Substitutions in a minibinder against a Bacillus methanolicus thioredoxin-like protein

The target is a thioredoxin-like fold domain-containing protein from Bacillus methanolicus. Its site offers a strand for backbone pairing, flanked by helices and loops bearing aromatic, aliphatic and polar side chains.

Target sequence: MLASEEGFYSLFVLEPVGGSGLSLDIPVNLNRIEGTDDLEGTRERYPELEIKSAPTFVLFDHEKVVLKTEKYEELIQFLQSDTGASYKDLLPESKEGLSVLAVLESSDDNAFKELSYEEKYPHVGPVTGYTDLETVRRGYPDLNIERIPTYIVFNYKGEVYRTHDSKDLVQFLKNRNSVK

Starting binder, 69 residues: MKIFTNNGEGLIVEADVYDDEDGRRVADMTLYDKNENELDAIRIDVTGMSLRAILREVQRFVADYAAAQ

The predicted pose of the binder on its target:
Amino acid sequence: MLASEEGFYSLFVLEPVGGSGLSLDIPVNLNRIEGTDDLEGTRERYPELEIKSAPTFVLFDHEKVVLKTEKYEELIQFLQSDTGASYKDLLPESKEGLSVLAVLESSDDNAFKELSYEEKYPHVGPVTGYTDLETVRRGYPDLNIERIPTYIVFNYKGEVYRTHDSKDLVQFLKNRNSVK
Amino acid sequence: MKIFTNNGEGLIVEADVYDDEDGRRVADMTLYDKNENELDAIRIDVTGMSLRAILREVQRFVADYAAAQ
């Protein structure tokens, strides 16, 4: 049950017998959840973890178990305390570049089309857009996106600018051809 | 829901993500150049995938196309 890629987690849940399933408001960096109510099967699968009772949560990264807990609150605190992890894939790959997240009503957006002209914006790397506010709020909870439209600019360290106006976004990017 | 990306090198992907009648989630992805010419298209099953996992598939589609050129 290792995560498929670095920077992601997988979650295994041993549920109480007769449980209705676990509802999780979880960060986007958790890309797989499996559950069972079979304590003995779980103990056979993970004997080294010494799993004793339900509920038990086992969180994996791409290499190993990173958390074993019987407390839902501890799981949530761990996932929420991994700062920057929810939006890491949105950051530019280079130290001198910028990237943009756009949360929009539709993909027909003048700022997104303008930023496709790479010769005008040589330091603007990936531009990523989504048209569903609630999906983005669940996927990137630590960005605190509350409305459409929202434009966020990142450097390699994190967010450096935010606006709700496409003209402001374009002006900001024209004025900033390099990372500070 | 749509996911769209611009890789900063003139390749644009639009992914239309929706649930079908059988309860599967589908991503219909179309790759364009900056002149809006369609270069490639694929449909993949993304049932049970997180938003970030779907974004990684969108990015992989672009990367695989670029590597094949």
């Amino acid at each position: 049950m290792l995560a498929s890629e670095e920077g992601f987690y997988s979650l295994f849940v041993l549920e109480p017998v007769g449980g209705s399933g676990l509802s999780l408001d979880i960060p986007v960096n958790l890309n797989r959840i499996e559950g069972t109510d079979d304590l003995e099967g779980t103990r056979e699968r993970y004997p080294e973890l010494e799993i004793k009772s339900a509920p038990t949560f086992v969180l994996f990264d791409h290499e190993k178990v990173v958390l074993k807990t019987e407390k839902y609150e501890e799981l949530i605190q761990f996932l929420q305390s991994d700062t920057g992890a929810s939006y890491k894939d949105l950051l530019p790959e280079s130290k001198e570049g910028l990237s943009v997240l756009a949360v929009l009503e539709s993909s027909d957006d003048n700022a997104f089309k303008e930023l496709s002209y790479e010769e005008k914006y040589p330091h603007v790397g990936p531009v990523t857009g989504y048209t569903d506010l609630e999906t983005v709020r669940r996927g990137y909870p630590d960005l605190n996106i509350e409305r459409i439209p929202t434009y966020i600019v990142f450097n390699y360290k994190g967010e450096v600018y935010r606006t709700h106006d496409s003209k402001d976004l374009v002006q900001f990017l024209k004025n900033r051809n390099s990372v500070k | 829901m749509k996911i769209f990306t611009n890789n900063g090198e003139g390749l644009i992907v639009e992914a239309d993500v929706y649930d079908d009648e059988d309860g599967r989630r589908v991503a219909d992805m179309t790759l364009y150049d900056k002149n809006e010419n369609e270069l490639d298209a694929i449909r993949i099953d993304v049932t049970g995938m997180s938003l970030r996992a779907i974004l990684r598939e969108v990015q992989r589609f672009v990367a695989d196309y670029a590597a094949a050129q």

All structures and binding effects described here are computed, and none is measured.

The binder's first strand pairs with target Val127, Gly129 and Thr131, while its first helix lies against target Tyr130 and Tyr140. Each trial alters the parent sequence, meaning the best design so far.

Trial 1. What does Arg52Tyr do in the binder's first helix?

Prediction: It is predicted to weaken binding. The arginine forms a salt bridge with target Asp89, hydrogen-bonds to the Ser86 backbone and rests against Phe8 and Tyr140. Tyrosine replaces a flexible, charged chain with a rigid ring, but the variant cannot be placed reliably, so its contacts are unknown. Arg52 stays.

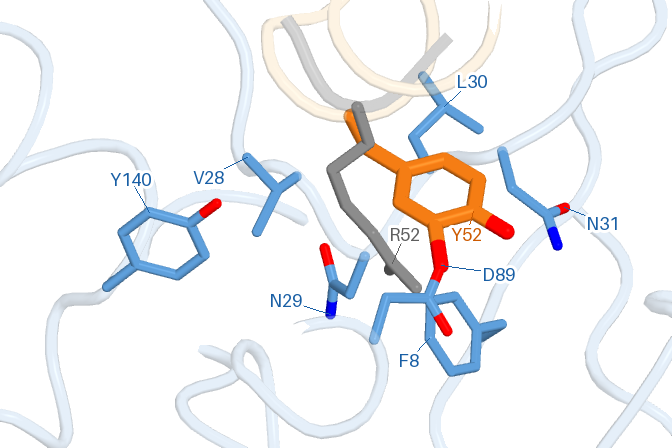
Arg52Tyr is shown with the old side chain in gray, the new one in orange, and target residues including Phe8, Asp89 and Tyr140 in blue. Dashes in these pictures mark polar contacts in a single prediction; a bond that most other predictions lack is treated as absent in the text.

Trial 2. How do Phe4Tyr and Asn6Ser fare together in the first strand?

Prediction: Predicted affinity is lower, and both are dropped. Binder Phe4 sits among target Leu104, Ser107, Phe112, Gly129 and Thr131, while binder Asn6 hydrogen-bonds to the backbone of target Leu115. An added hydroxyl may be costly to bury, and serine may be too short for that bond. With no dependable model of the complex, both ideas remain conjecture.

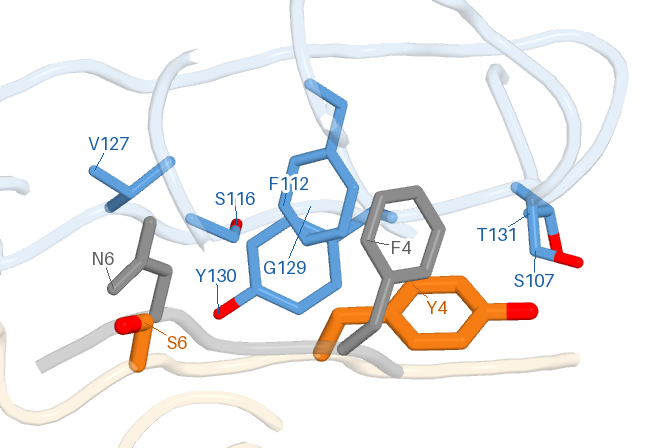
Phe4Tyr and Asn6Ser appear with target Phe112, Ser116, Val127 and Gly129.

Trial 3. What follows from Arg52Val in the first helix?

Prediction: Predicted binding is essentially unchanged, so the parent sequence stands. Valine keeps contact with target Phe8 and Tyr140 but gives up the bonds to Asp89 and Ser86. Binder Ala53 now meets target Phe8, and binder Asn6 shifts its hydrogen bond from target Leu115 to Ser116. The salt bridge seems dispensable here, which suggests that tyrosine's difficulty is its bulk or shape.

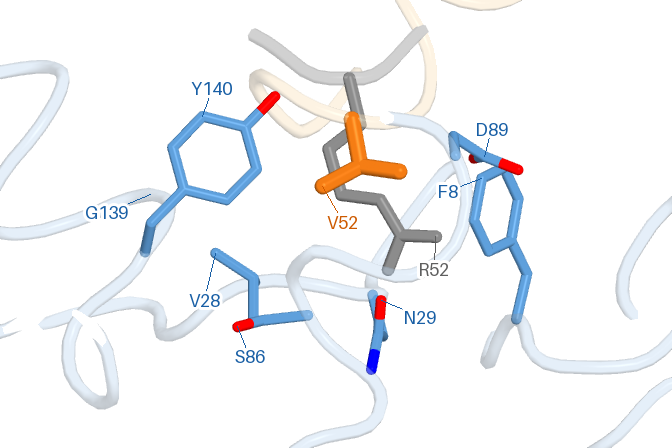
Arg52Val is drawn with target Phe8, Ser86, Asp89 and Tyr140.

Trial 4. And what of Leu51Ala, one position earlier?

Prediction: The modelled interaction gets weaker, and Leu51 remains. Leucine fills a largely hydrophobic patch formed by target Tyr130, Thr135, Val136 and Tyr140. Alanine reaches only Tyr130, with which its backbone also forms a hydrogen bond. That bond and a new contact between binder Arg52 and target Gly139 apparently cannot repay the lost packing.

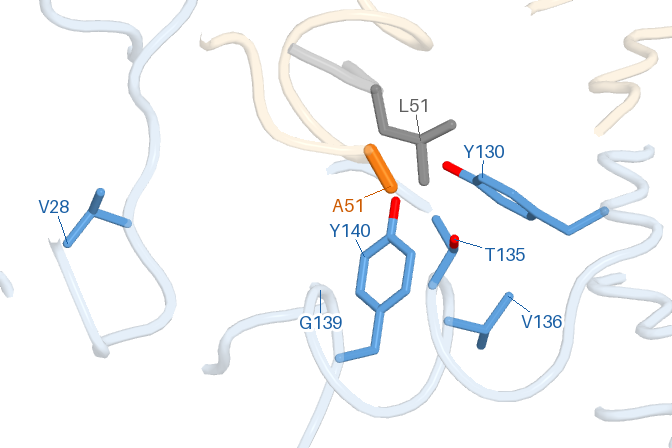
Leu51Ala is shown beside target Tyr130, Thr135, Val136 and Tyr140.

Trial 5. What happens with Phe4Lys in the first strand and Arg56Leu in the first helix?

Prediction: Predicted binding is greatly reduced, and neither is kept. Lysine brings a charge to the position facing target Leu104 and Phe112, while leucine cannot make the arginine's salt bridges to target Glu5 and Asp89. Either could be costly, but the two are tested together and the variant's placement is uncertain.

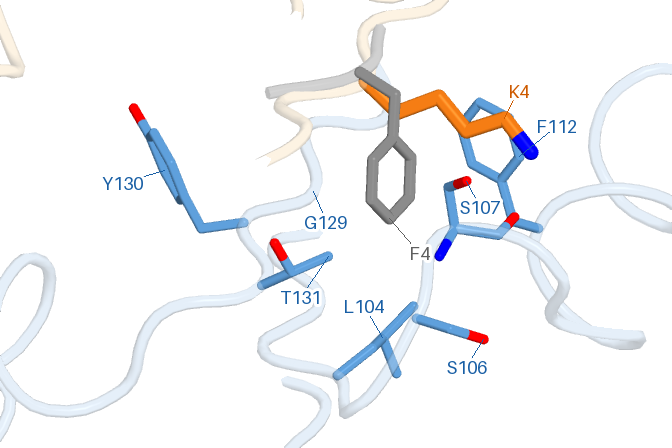
Phe4Lys, with the variant laid onto the earlier design's pose, appears among target Leu104, Ser107 and Phe112.

Trial 6. How does the binder respond to Phe4Thr with Gly8Tyr in the following loop?

Prediction: The pair is predicted to weaken binding and is set aside. Threonine offers target Leu104 and Phe112 much less nonpolar surface than phenylalanine does. Binder Gly8 only grazes target Glu118, Val124 and Gly125, yet tyrosine there could restrict the loop. These are inferences, since no trustworthy bound arrangement emerges.

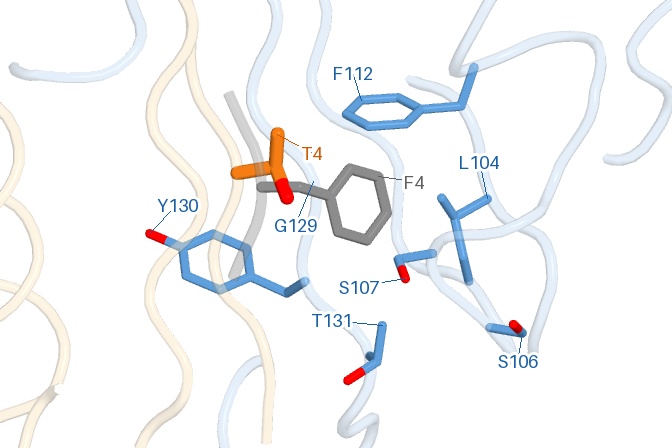
Phe4Thr is drawn with target Leu104, Ser107, Phe112 and Gly129.

Trial 7. What about Phe4Leu with Asn6Asp in the first strand?

Prediction: Predicted affinity is much higher, and both enter the parent sequence. Leucine retains target Ser107, Phe112 and the backbone bond to Gly129, while letting go of Leu104 and Thr131. Aspartate keeps the backbone pairing with target Val127 and hydrogen-bonds to Ser116 in place of Leu115. Binder Ser50 also gains a hydrogen bond to the backbone of target Val28. A smaller hydrophobe and a good acceptor for the serine hydroxyl may seat the strand better, though neither substitution can be credited alone.

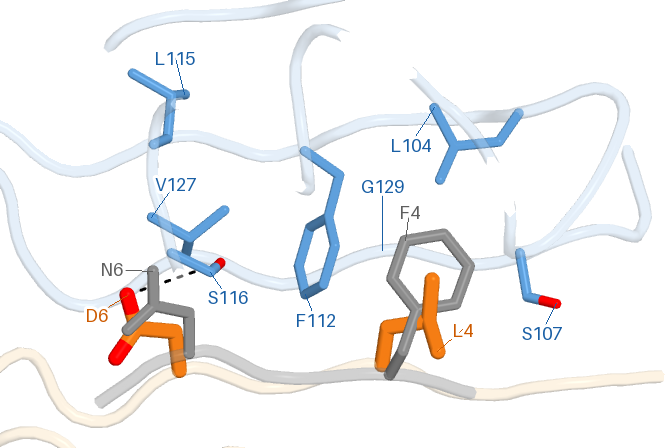
Phe4Leu and Asn6Asp are shown with target Ser107, Phe112, Ser116 and Val127.

Trial 8. What is the effect of Glu14Gln in the second strand?

Prediction: Predicted binding is reduced, so Glu14 stays. Both side chains merely brush target Ser107. Elsewhere, binder Lys2 gains contact with that serine, and binder Ile12 loses target Phe112. Removing the charge may act indirectly, but the contacts at position 14 do not explain the result.

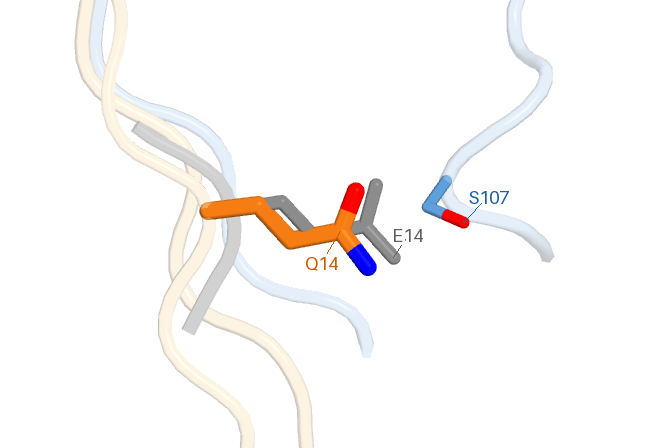
Glu14Gln appears beside target Ser107.

Trial 9. Where do Asp33Tyr in the third strand and Leu51Trp in the first helix lead?

Prediction: The modelled interaction gets far weaker, and both are discarded. Binder Asp33 hardly reaches target Tyr117, whereas Leu51 nestles among target Tyr130, Thr135, Gly139 and Tyr140. Tryptophan may overfill that space, although the complex is too uncertain to show this and Asp33Tyr may contribute.

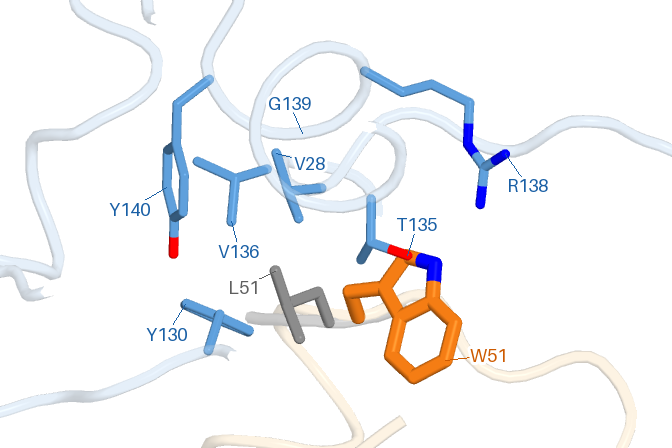
Leu51Trp is drawn with target Tyr130, Thr135, Gly139 and Tyr140.

Trial 10. What if Tyr32Ala in the third strand accompanies Ala53Glu in the first helix?

Prediction: Predicted affinity is lower, leaving the parent sequence as it is. Position 32 loses its faint contact with target Tyr117, and position 53 no longer rests on target Asn31. The bond from binder Ser50 to target Val28 also goes, as does the packing of binder Arg56 against target Phe8. The helix may sit less snugly, through either substitution.

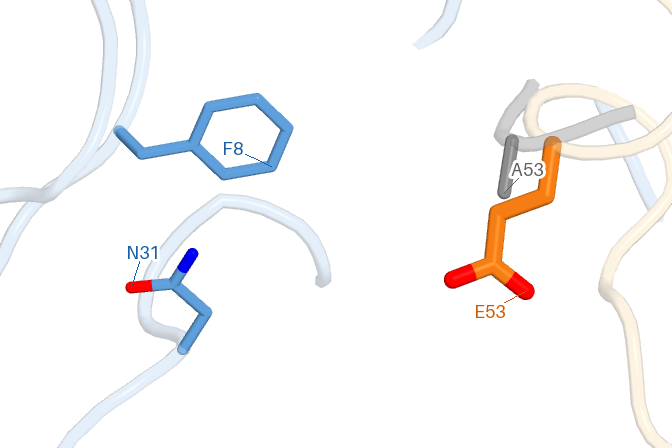
Ala53Glu is shown with target Phe8 and Asn31.

Trial 11. How does Glu36Leu, in a binder loop, compare?

Prediction: Predicted binding is about the same, and Glu36 is retained. Both residues lie against target Tyr117. Glutamate's methylene groups may serve that ring about as well as leucine does.

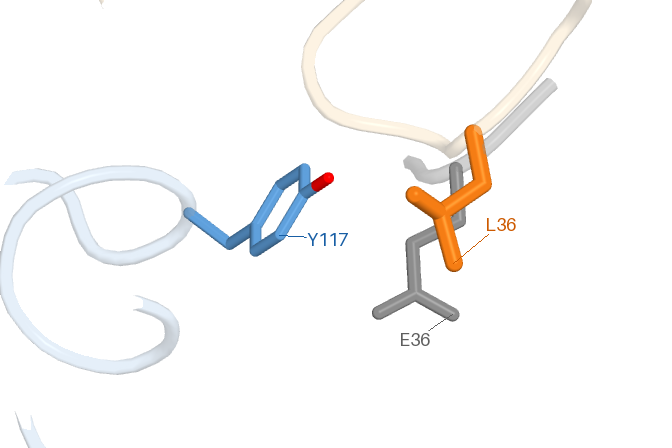
Glu36Leu appears next to target Tyr117.

Trial 12. What comes of Asp6Gln in the first strand with Arg52Tyr in the first helix?

Prediction: Together they are predicted to weaken binding sharply, and neither is carried forward. Glutamine makes hydrogen bonds and packing contacts with target Phe112 and Ser116, but tyrosine, now against target Asn31 and Asp89, lacks the arginine's salt bridge. Binder Ile12 loses target Phe112 and Tyr117, and binder Glu36 also loses Tyr117. The longer residue at position 6 may displace this packing, while Arg52Tyr is already unfavorable alone in trial 1.

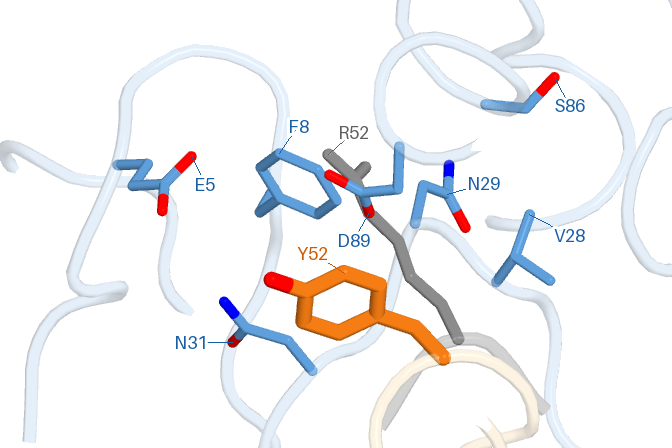
Arg52Tyr is drawn with target Val28, Asn31, Ser86 and Asp89.

Trial 13. What do Lys34Asn in a loop and Ile44Val in the fourth strand bring?

Prediction: Predicted binding is improved, and both join the parent sequence. Lysine leans on target Glu119, whereas asparagine only skims Ser116, Tyr117 and Lys120. Neither residue at position 44 has a lasting target contact, and binder Ile12 loses a contact with target Ser116. The contacts do not account for the gain, nor can it be assigned to one substitution.

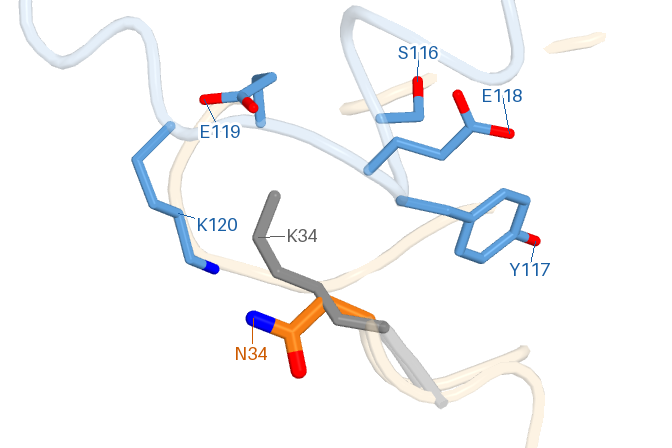
Lys34Asn is shown with target Ser116, Tyr117, Glu119 and Lys120.

Trial 14. How do Ile12Phe in the second strand and Leu51Ile in the first helix perform?

Prediction: Predicted affinity is much lower, and the pair is dropped. Phenylalanine keeps target Phe112 and Tyr117 and adds Ser116, but binder Asp6 loses its hydrogen bond to that serine and its packing against target Val127. Isoleucine at 51 holds target Tyr130 and Thr135 but misses Val136 and Tyr140. Crowding by the ring, the altered branching at 51, or both could be responsible.

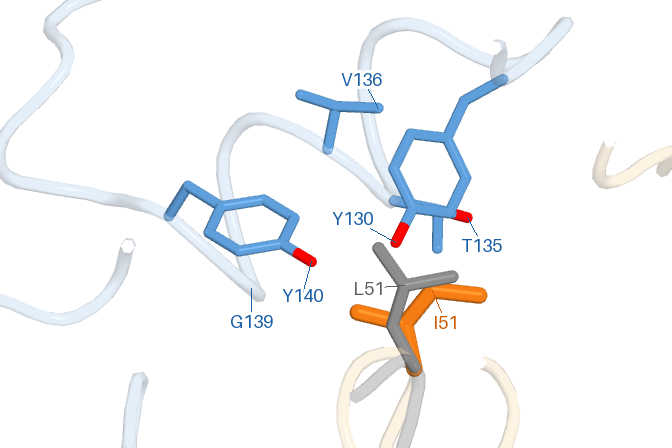
Leu51Ile appears among target Tyr130, Thr135, Val136 and Tyr140.

Trial 15. What does Ile12Met do on its own?

Prediction: The modelled interaction gets much weaker, so Ile12 stays. Isoleucine spans target Phe112 and Tyr117, while methionine meets only Tyr117. Packing is also lost between binder Asp6 and target Val127, and between binder Arg52 and target Tyr140. Since phenylalanine reaches both rings in a variant that also fares poorly, a compact, branched shape may matter along with reach.

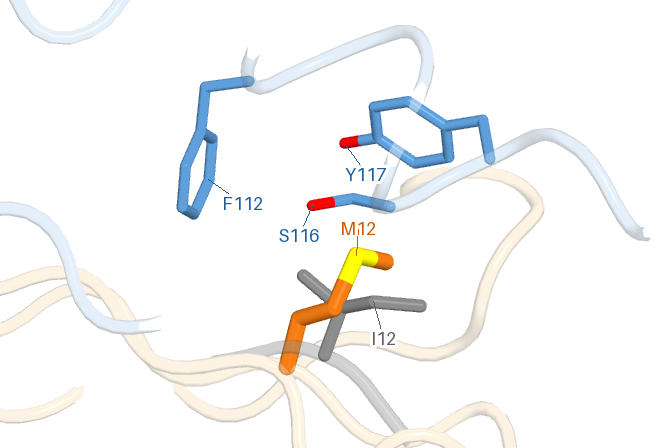
Ile12Met is drawn with target Phe112, Ser116 and Tyr117.

Trial 16. What results from Thr5His in the first strand?

Prediction: It is predicted to strengthen binding and enters the parent sequence. Threonine has only glancing contact with target Phe112 and Val127, whereas histidine hydrogen-bonds to Thr128. Binder Asp6 also shifts its packing from target Val127 to Phe112. The longer polar side chain plausibly adds a link across the paired strands.

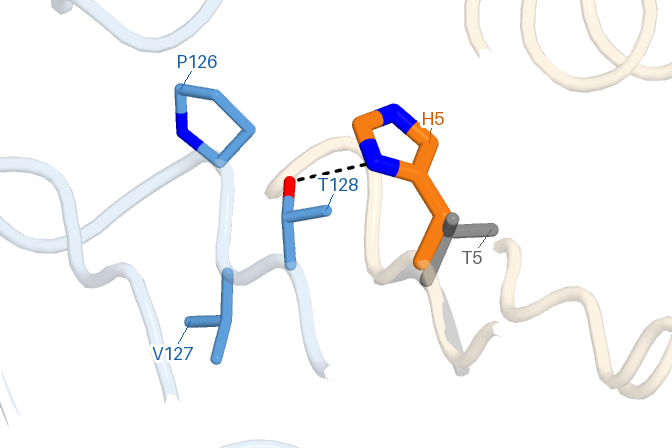
Thr5His is shown with target Pro126, Val127 and Thr128.

The best design overall carries Phe4Leu, Thr5His, Asn6Asp, Lys34Asn and Ile44Val. Its predicted binding is far stronger than that of the starting binder, and its interface is modelled with confidence.

Final sequence: MKILHDNGEGLIVEADVYDDEDGRRVADMTLYDNNENELDAIRVDVTGMSLRAILREVQRFVADYAAAQ

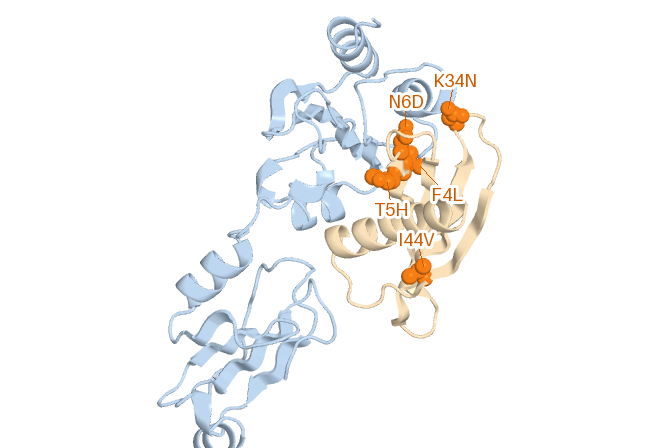
The whole final complex shows the target in pale blue, the binder in pale orange, and side chains that differ from the start as orange spheres.

What, then, does this target want from a binder? The predictions favor a first strand whose positions 2, 4 and 6 pair with the backbone of target Thr131, Gly129 and Val127. Along it, they favor leucine at 4 against target Phe112 in combination with aspartate at 6 bonded to Ser116, and histidine at 5 bonded to Thr128. On either side they favor precisely shaped aliphatic residues: isoleucine at 12 across target Phe112 and Tyr117, and leucine at 51 among target Tyr130, Val136 and Tyr140. Binder Arg56 keeps a salt bridge to target Asp89, though it is never tested alone. Valine at 52 and leucine at 36 are tolerated, and Asn34 with Val44 helps for reasons that remain unclear.

The predictions argue against alanine at 51, methionine at 12, tyrosine at 52 and glutamine at 14. With less certainty, because the evidence comes from paired substitutions, they also disfavor polar or charged side chains at 4, serine or glutamine at 6, phenylalanine at 12, and tryptophan or isoleucine at 51.